# Tuning a minibinder against ribosomal protein L29

The target is the bacterial 50S ribosomal protein L29.

Target sequence: MAGEFEDIKARLEAIEEEMADLAITRLRESIDAGGTEIPVDEKRLTRARRSIVKAIQLLEEPNSREAYDD

Starting minibinder: SRKRIRKALKNLGAVIKSLVKAIKKKGLSPKTRSMIKRYIPVMKSPDEDIREIALEAFVSSLEENLGESDPELLEAILELIFN

Co-folded model of the target and the binder:
Amino acid sequence: MAGEFEDIKARLEAIEEEMADLAITRLRESIDAGGTEIPVDEKRLTRARRSIVKAIQLLEEPNSREAYDD
Amino acid sequence: SRKRIRKALKNLGAVIKSLVKAIKKKGLSPKTRSMIKRYIPVMKSPDEDIREIALEAFVSSLEENLGESDPELLEAILELIFN
Repeated sequence: MAGEFEDIKARLEAIEEEMADLAITRLRESIDAGGTEIPVDEKRLTRARRSIVKAIQLLEEPNSREAYDD
Repeated sequence: SRKRIRKALKNLGAVIKSLVKAIKKKGLSPKTRSMIKRYIPVMKSPDEDIREIALEAFVSSLEENLGESDPELLEAILELIFN
């Protein structure tokens, strides 16, 4: 049970990293080609990445040590 | 890797001021100066997530364009961003 969540979480982390790399590459290519404005899709990619990060956080095991910092 | 980007992002106003000063100094090639100038307005986006991606894209562009041709300049600019 816990191992199944960890595997799914790791896959989501890899996907988020790939999306970040894609967003960075697309923005760099646009700016290096002479663009001075943010492509419209960059905001959608950023929102999608935020949603994936929230899903990753929901799959993390609660940690009472982390609660102590609050 | 993104941890240091997040730290630089919190001080991005100071980073941008330093970059503006750097592009006014002699010694930068027109290509390098133009590249830096193009990224500054994107890094000033009102959207924090866009500022983060812009800073990451800027660092990536610096490494790609200066890593072999002018590694000393690359290191100087990276120090300015991250220190």

Every structure and binding outcome here is a computer prediction, not a laboratory measurement.

## 1. R38Y

Arg38, on the binder's second helix, hydrogen-bonds to the backbone of target Ile31 and rests against Ile31 and Gly34. For R38Y, the model expects binding to fall. It cannot place the mutant with confidence, so any reason is tentative, but a stiff ring may be unable to reproduce arginine's reach to the backbone. The starting design remains the incumbent, the best so far.

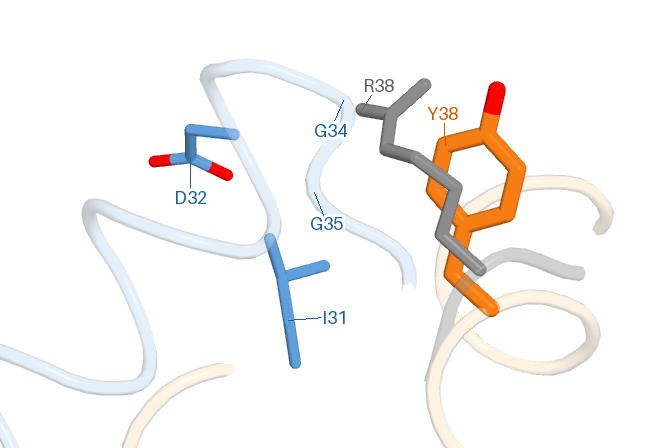
R38Y near target Ile31, Asp32, Gly34 and Gly35, with the old side chain gray, the new one orange and target residues blue. Throughout, dashed lines are the polar contacts of just the one model drawn; some don't hold up in repeat predictions, and the text doesn't count them.

## 2. S60I

Ser60, on the binder's third helix, hydrogen-bonds to target Arg28. In the prediction, S60I helps binding greatly. Ile60 lies against Arg28 while binder Ser61 picks up a hydrogen bond to it, although binder Tyr39 loses its bond to target Asp32. Arginine has a long hydrocarbon stem, and covering it while a neighbor satisfies the charged tip probably explains the gain. This mutant becomes the incumbent.

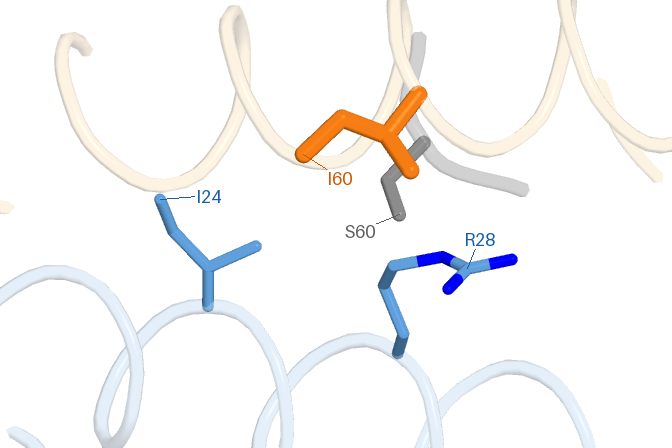
S60I beside target Ile24 and Arg28.

## 3. E64D

Binder Glu64, one helical turn further on, forms a salt bridge with target Arg28. The binder bearing E64D is predicted to perform like the incumbent. The shorter aspartate still makes the bridge, so the exact length of the acid seems unimportant. The substitution is not kept.

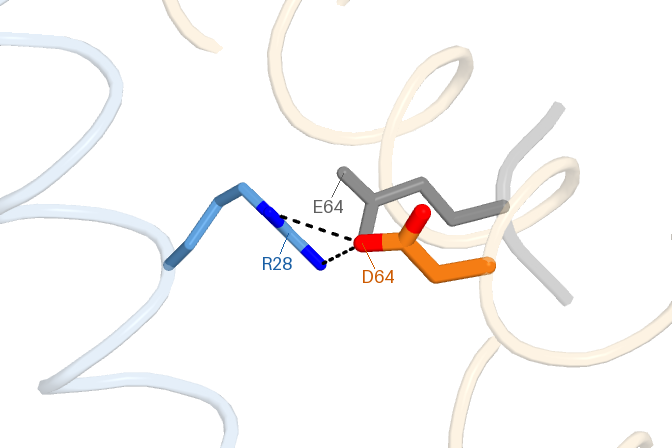
E64D beside target Arg28.

## 4. N65K

Asn65, on the third helix, has no consistent contact with the target. With N65K, predicted binding improves. Lys65 only brushes target Asp32, but a long, positive side chain near an acid could help through electrostatic attraction even without a firm contact. The substitution is carried forward.

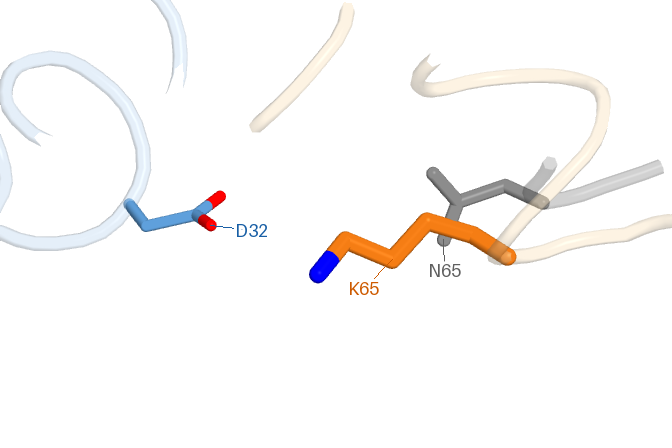
N65K near target Asp32.

## 5. I53A

Ile53, also on the third helix, nestles against target Ala20, Ala23 and Ile24. The model classes I53A as strongly affinity-reducing. Ala53 just grazes target Leu27 and Thr46, and nearby contacts rearrange. Alanine probably leaves this hydrophobic patch underfilled, which a new salt bridge from binder Glu52 to target Arg50 does not offset. Ile53 stays.

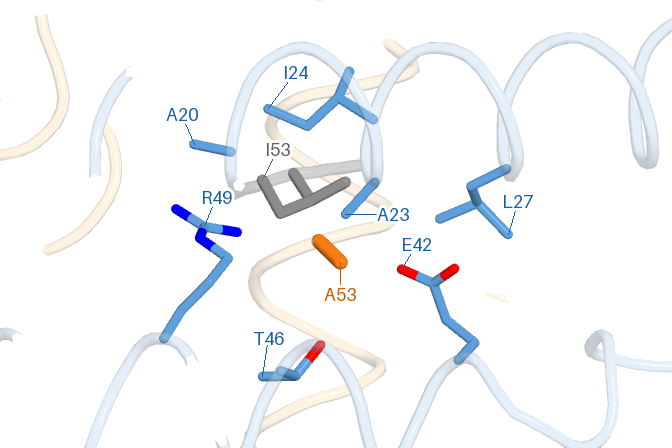
I53A among target Ala20, Ala23, Ile24, Leu27 and Thr46.

## 6. D49S+I53D+A54L

On the third helix, Asp49 touches target Thr46 and pairs with target Arg50, Ile53 covers its hydrophobic patch, and Ala54 skims target Leu27. For the three substitutions together, the model expects binding to fall sharply.

Ser49 hydrogen-bonds to Arg50, and Leu54 reaches target Leu27 and Ile38. Asp53 bridges to target Arg49 but also sits near the negative target Glu42. A charge in place of the hydrophobic Ile53 is a plausible culprit, though the effects cannot be separated. None is kept.

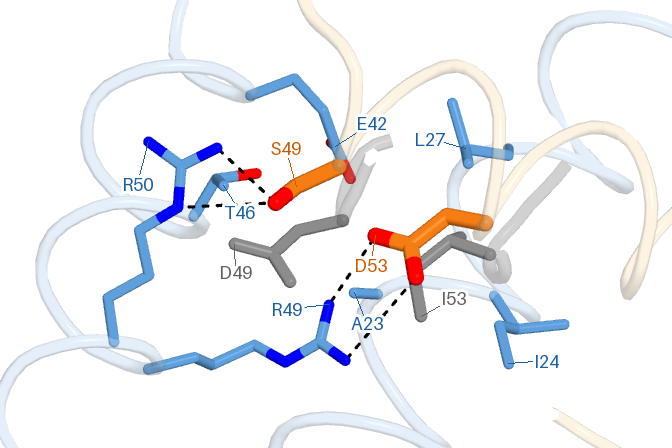
I53D and D49S with target Leu27, Glu42, Thr46, Arg49 and Arg50.

## 7. E64D

The incumbent now carries Lys65, and its Glu64 still pairs with target Arg28. In this setting, E64D neither helps nor hurts predicted binding. Asp64 preserves the salt bridge, and binder Ala57 slips off Arg28 at no evident cost. Either acid again appears adequate, and the incumbent stands.

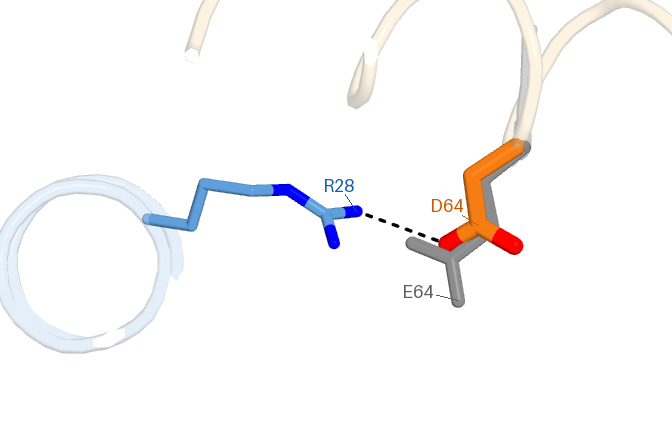
E64D and target Arg28.

## 8. R38E

Binder Arg38 bonds to the backbone of target Ile31 and lies along Ile31, Gly34 and Thr36. The binder bearing R38E is predicted to underperform the incumbent. Glu38 retains only the contact with Ile31. A carboxylate cannot donate a hydrogen bond to a backbone carbonyl, so, as with tyrosine, losing arginine's long-reaching donor is a likely cause. Arg38 stays.

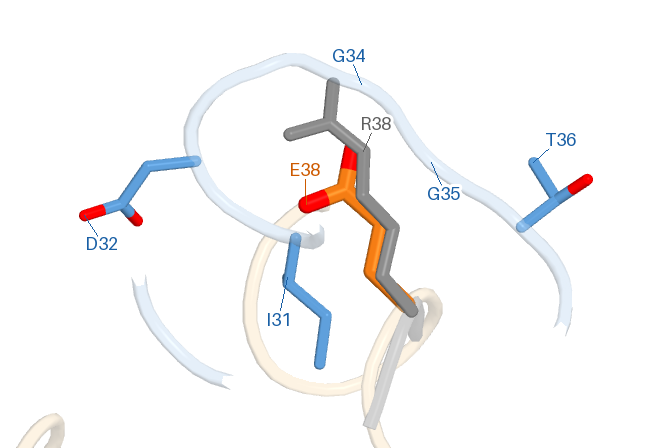
R38E near target Ile31, Asp32, Gly34, Gly35 and Thr36.

## 9. D47L+D49Y+E64D

Asp47, in the loop before the binder's third helix, and Asp49 both form salt bridges with target Arg50, and Asp49 also touches target Thr46. Binder Glu64 pairs with target Arg28. With all three substitutions, predicted binding improves greatly.

Leu47 leans on target Glu42 and Lys43, Tyr49 spreads across target Met19, Leu45, Thr46 and Arg49, and Asp64 keeps its bridge. Arg6, on the binder's first helix, gains a salt bridge to target Glu16. Broad nonpolar contact seems worth more here than the charge pairs with Arg50. E64D was neutral alone, which points toward the other two substitutions without distinguishing between them. All three enter the incumbent.

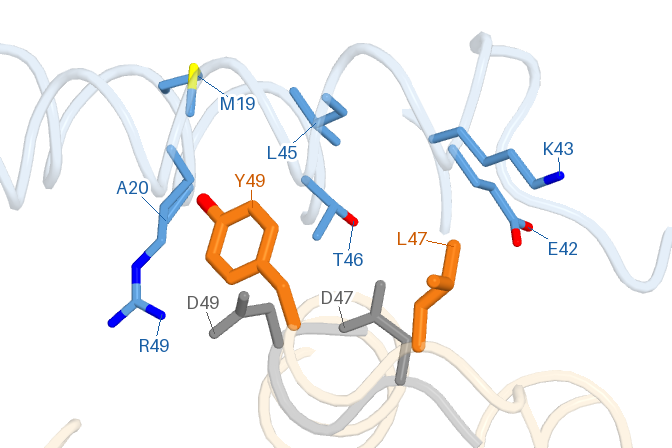
D49Y and D47L with target Met19, Glu42, Lys43, Leu45, Thr46 and Arg49.

## 10. V42L

Val42, on the binder's second helix, sits against target Leu27 and Thr36. V42L comes out as strongly affinity-reducing in the model. Leu42 keeps Leu27 but trades Thr36 for target Glu37, and binder Ile53 loses touch with target Ile38. The longer side chain may crowd a snug site and disturb its neighbors. Val42 stays.

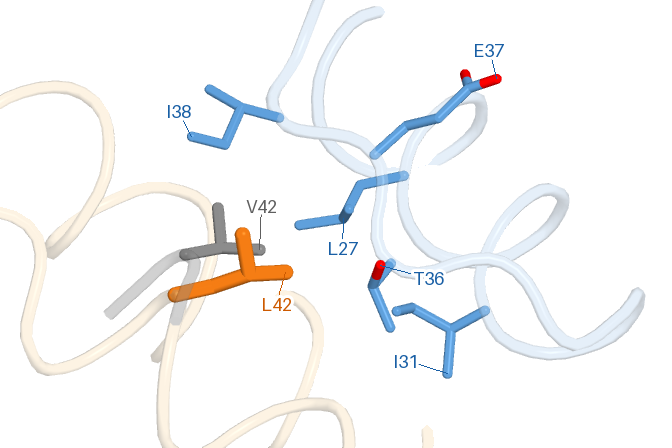
V42L among target Leu27, Ile31, Thr36, Glu37 and Ile38.

## 11. M35S

Met35, on the second helix, makes only glancing contact with target Ile31. For M35S, the model expects binding to drop steeply. Ser35 grazes target Ile31 and Gly35, but the binder settles into a different position, losing the links from its Arg6 to target Glu16 and its Ser61 to target Arg28. Methionine's slight contact does not explain so large an effect; it may support the binder's own structure. The mutant is dropped.

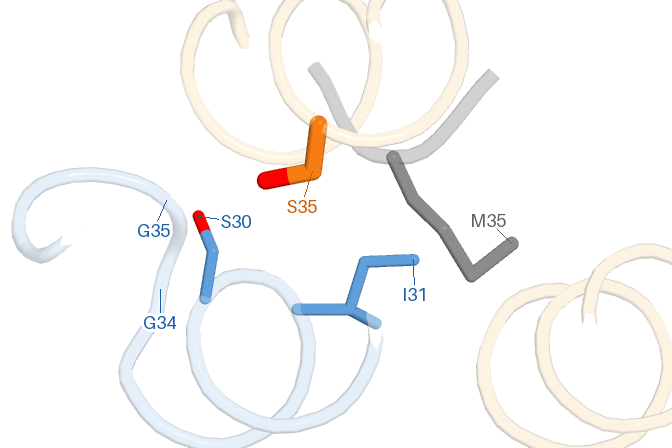
M35S near target Ser30, Ile31, Gly34 and Gly35, with the old binder laid onto the new pose.

## 12. P41G

Pro41, on the second helix, lightly touches target Thr36. By the model's estimate, P41G neither helps nor hurts binding. Gly41 has no lasting target contact, and binder Val42 also lets go of Thr36, suggesting that these peripheral contacts contribute little. The incumbent is unchanged.

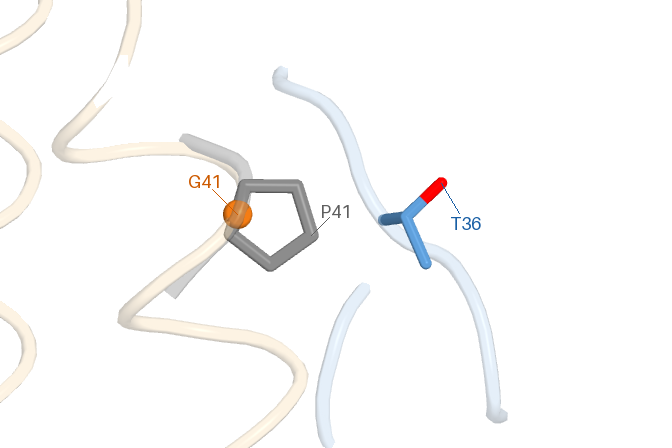
P41G near target Thr36.

## 13. R38L+I50V+K65Y

Binder Arg38 bonds to the backbone of target Ile31, binder Ile50 rests on target Ile38 and Glu42, and binder Lys65 now forms a salt bridge with target Asp32. The triple mutant is predicted to fall far short of the incumbent.

Leu38 still lies along target Ile31, Gly34 and Thr36 but lacks the hydrogen bond. Val50 keeps the same partners, and Tyr65 makes no reliable contact. The lost polar interactions are the likeliest explanation, though no single substitution can be blamed. All are discarded.

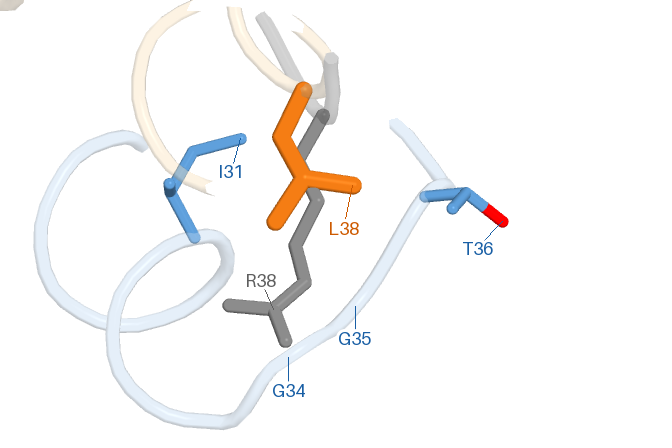
R38L beside target Ile31, Gly34, Gly35 and Thr36.

## 14. K65P

Binder Lys65 pairs with target Asp32 from the third helix. With K65P, predicted binding worsens drastically. The model finds no trustworthy arrangement of the complex, so the new contacts are unknown. Proline removes the positive charge and tends to break helices, and either could matter. Lys65 stays.

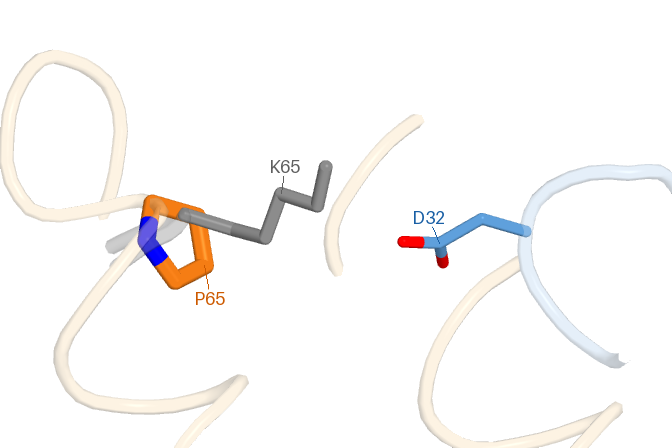
K65P near target Asp32.

## 15. P41D+E52A+I53W

Binder Pro41 and Glu52 lightly touch target Thr36 and Arg49, respectively, while binder Ile53 fits against target Ala20, Ala23, Ile24 and Ile38. The model classes this combination as severely affinity-reducing and cannot position the mutant reliably. Tryptophan may be too bulky for the space isoleucine fills, but that is a guess when three residues change at once. The incumbent stands.

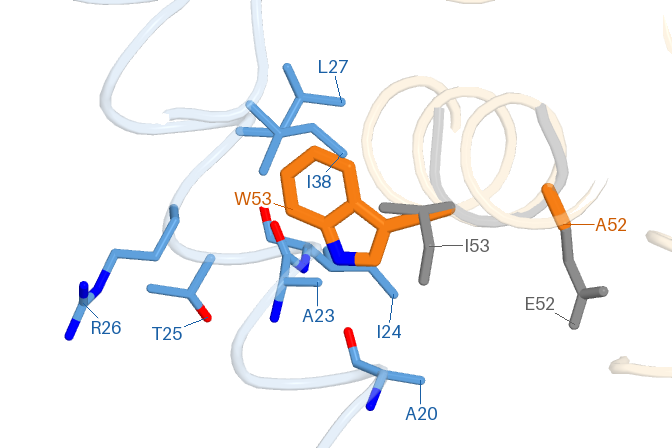
I53W and E52A near target Ala20, Ala23, Ile24, Leu27 and Ile38, with the mutant laid onto the earlier design's pose.

## 16. R2L+L47I+I53L

Arg2, on the binder's first helix, pairs with target Asp21. Binder Leu47 leans on target Glu42 and Lys43, and Ile53 fills its usual patch. For these substitutions together, the model expects a large fall in binding.

The binder moves on the target. Leu2 and Ile47 make no consistent contacts, and Leu53 meets target Ala23, Ile24 and Leu27 while leaving Ala20 and Ile38. Binder Arg6 also loses target Glu16. Lost salt bridges and altered side-chain branching could both contribute, and the mutant is set aside.

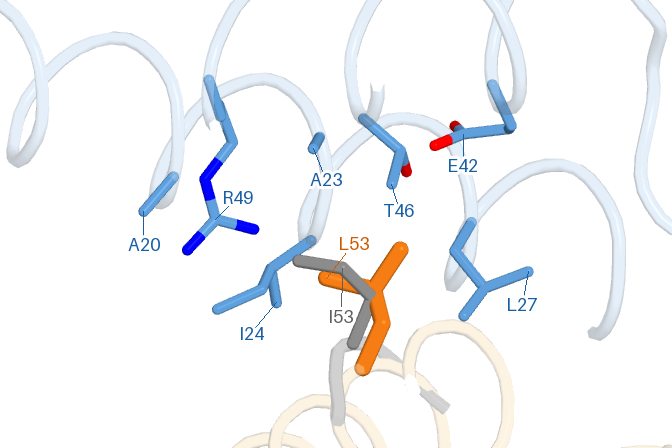
I53L among target Ala20, Ala23, Ile24 and Leu27.

## 17. Y49D

Binder Tyr49 covers target Met19, Leu45, Thr46 and Arg49. Restoring the original aspartate with Y49D badly hurts predicted binding. Asp49 touches Thr46 and regains the bridge to target Arg50, but gives up the rest of that surface, and binder Arg6 parts from target Glu16. This single substitution shows that tyrosine matters in the incumbent, probably because its ring buries surface that a small acid cannot. Tyr49 stays.

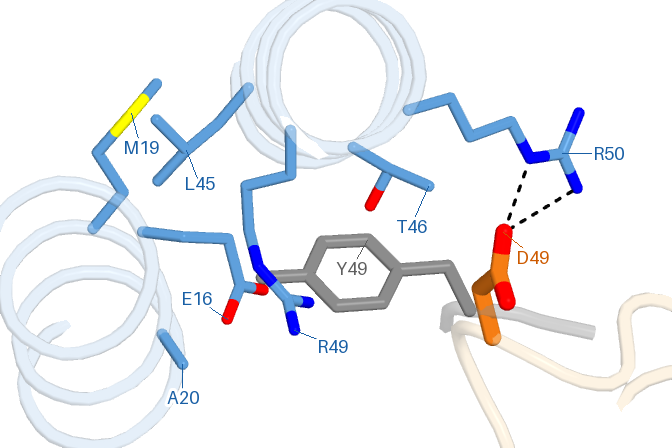
Y49D with target Met19, Leu45, Thr46, Arg49 and Arg50.

## 18. R38T+E56L+I60Q

Binder Arg38 bonds to the backbone of target Ile31. On the third helix, Glu56 touches target Ile24 while sitting near the similarly charged Asp21, and Ile60 lies against target Arg28. The binder bearing all three substitutions is predicted to underperform the incumbent.

Thr38 touches target Ile31 and Thr36 without the backbone bond, Leu56 keeps Ile24, and Gln60 both touches and hydrogen-bonds to Arg28. Binder Arg2 and Arg6 lose their salt bridges. Any relief of repulsion at position 56 seems outweighed by these losses, though the individual effects are unresolved. None is kept.

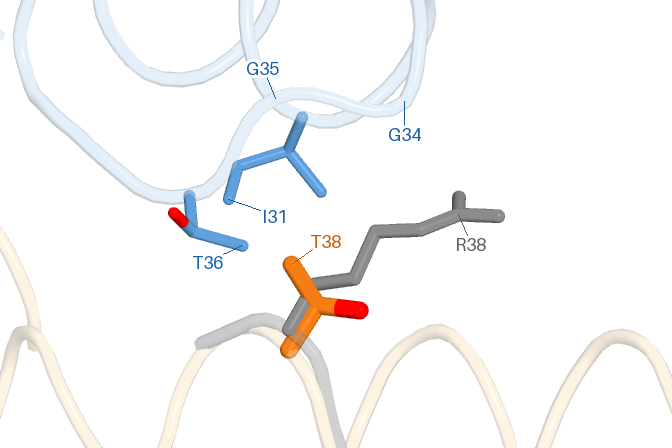
R38T beside target Ile31, Gly34, Gly35 and Thr36.

## What L29 wants from a binder

The best design comes from mutant 9 and carries D47L+D49Y+S60I+E64D+N65K. It is predicted to bind far better than the starting design, with a confidently modelled interface.

Final sequence: SRKRIRKALKNLGAVIKSLVKAIKKKGLSPKTRSMIKRYIPVMKSPLEYIREIALEAFVISLEDKLGESDPELLEAILELIFN

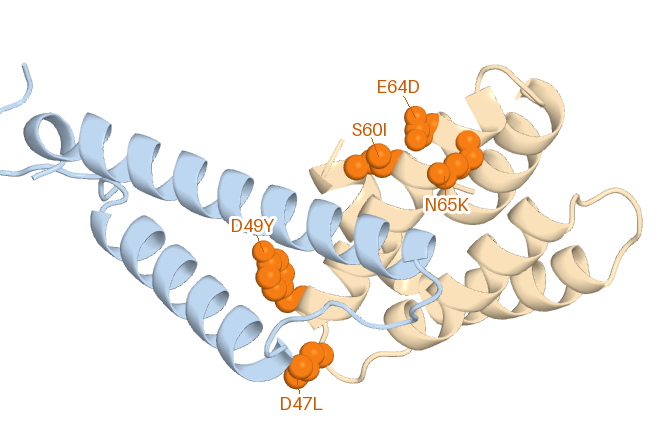
The final complex, with the target pale blue, the binder pale orange and side chains that differ from the start as orange spheres.

The predictions favor a closely fitted hydrophobic center. Binder position 53 suits isoleucine against target Ala20, Ala23, Ile24 and Ile38, and position 42 suits a compact valine against target Leu27. Position 49 favors a broad tyrosine ring over target Met19, Leu45, Thr46 and Arg49, and position 60 favors isoleucine along target Arg28. Leucine at 47 adds contact, though it was never tested alone.

Around that center, the model favors arginine at binder position 38 for the backbone of target Ile31 and lysine at 65 for target Asp32. Either acid serves at 64 opposite target Arg28. Binder Arg2 and Arg6 pair with target Asp21 and Glu16, although their separate worth is untested.

The predictions argue against shrinking binder Ile53, lengthening Val42, replacing Arg38, putting proline at 65 or trading Tyr49 for a salt bridge. They also advise against assuming that a light contact means a dispensable residue: binder Pro41 tolerates glycine, but serine in place of Met35 costs a great deal of predicted binding.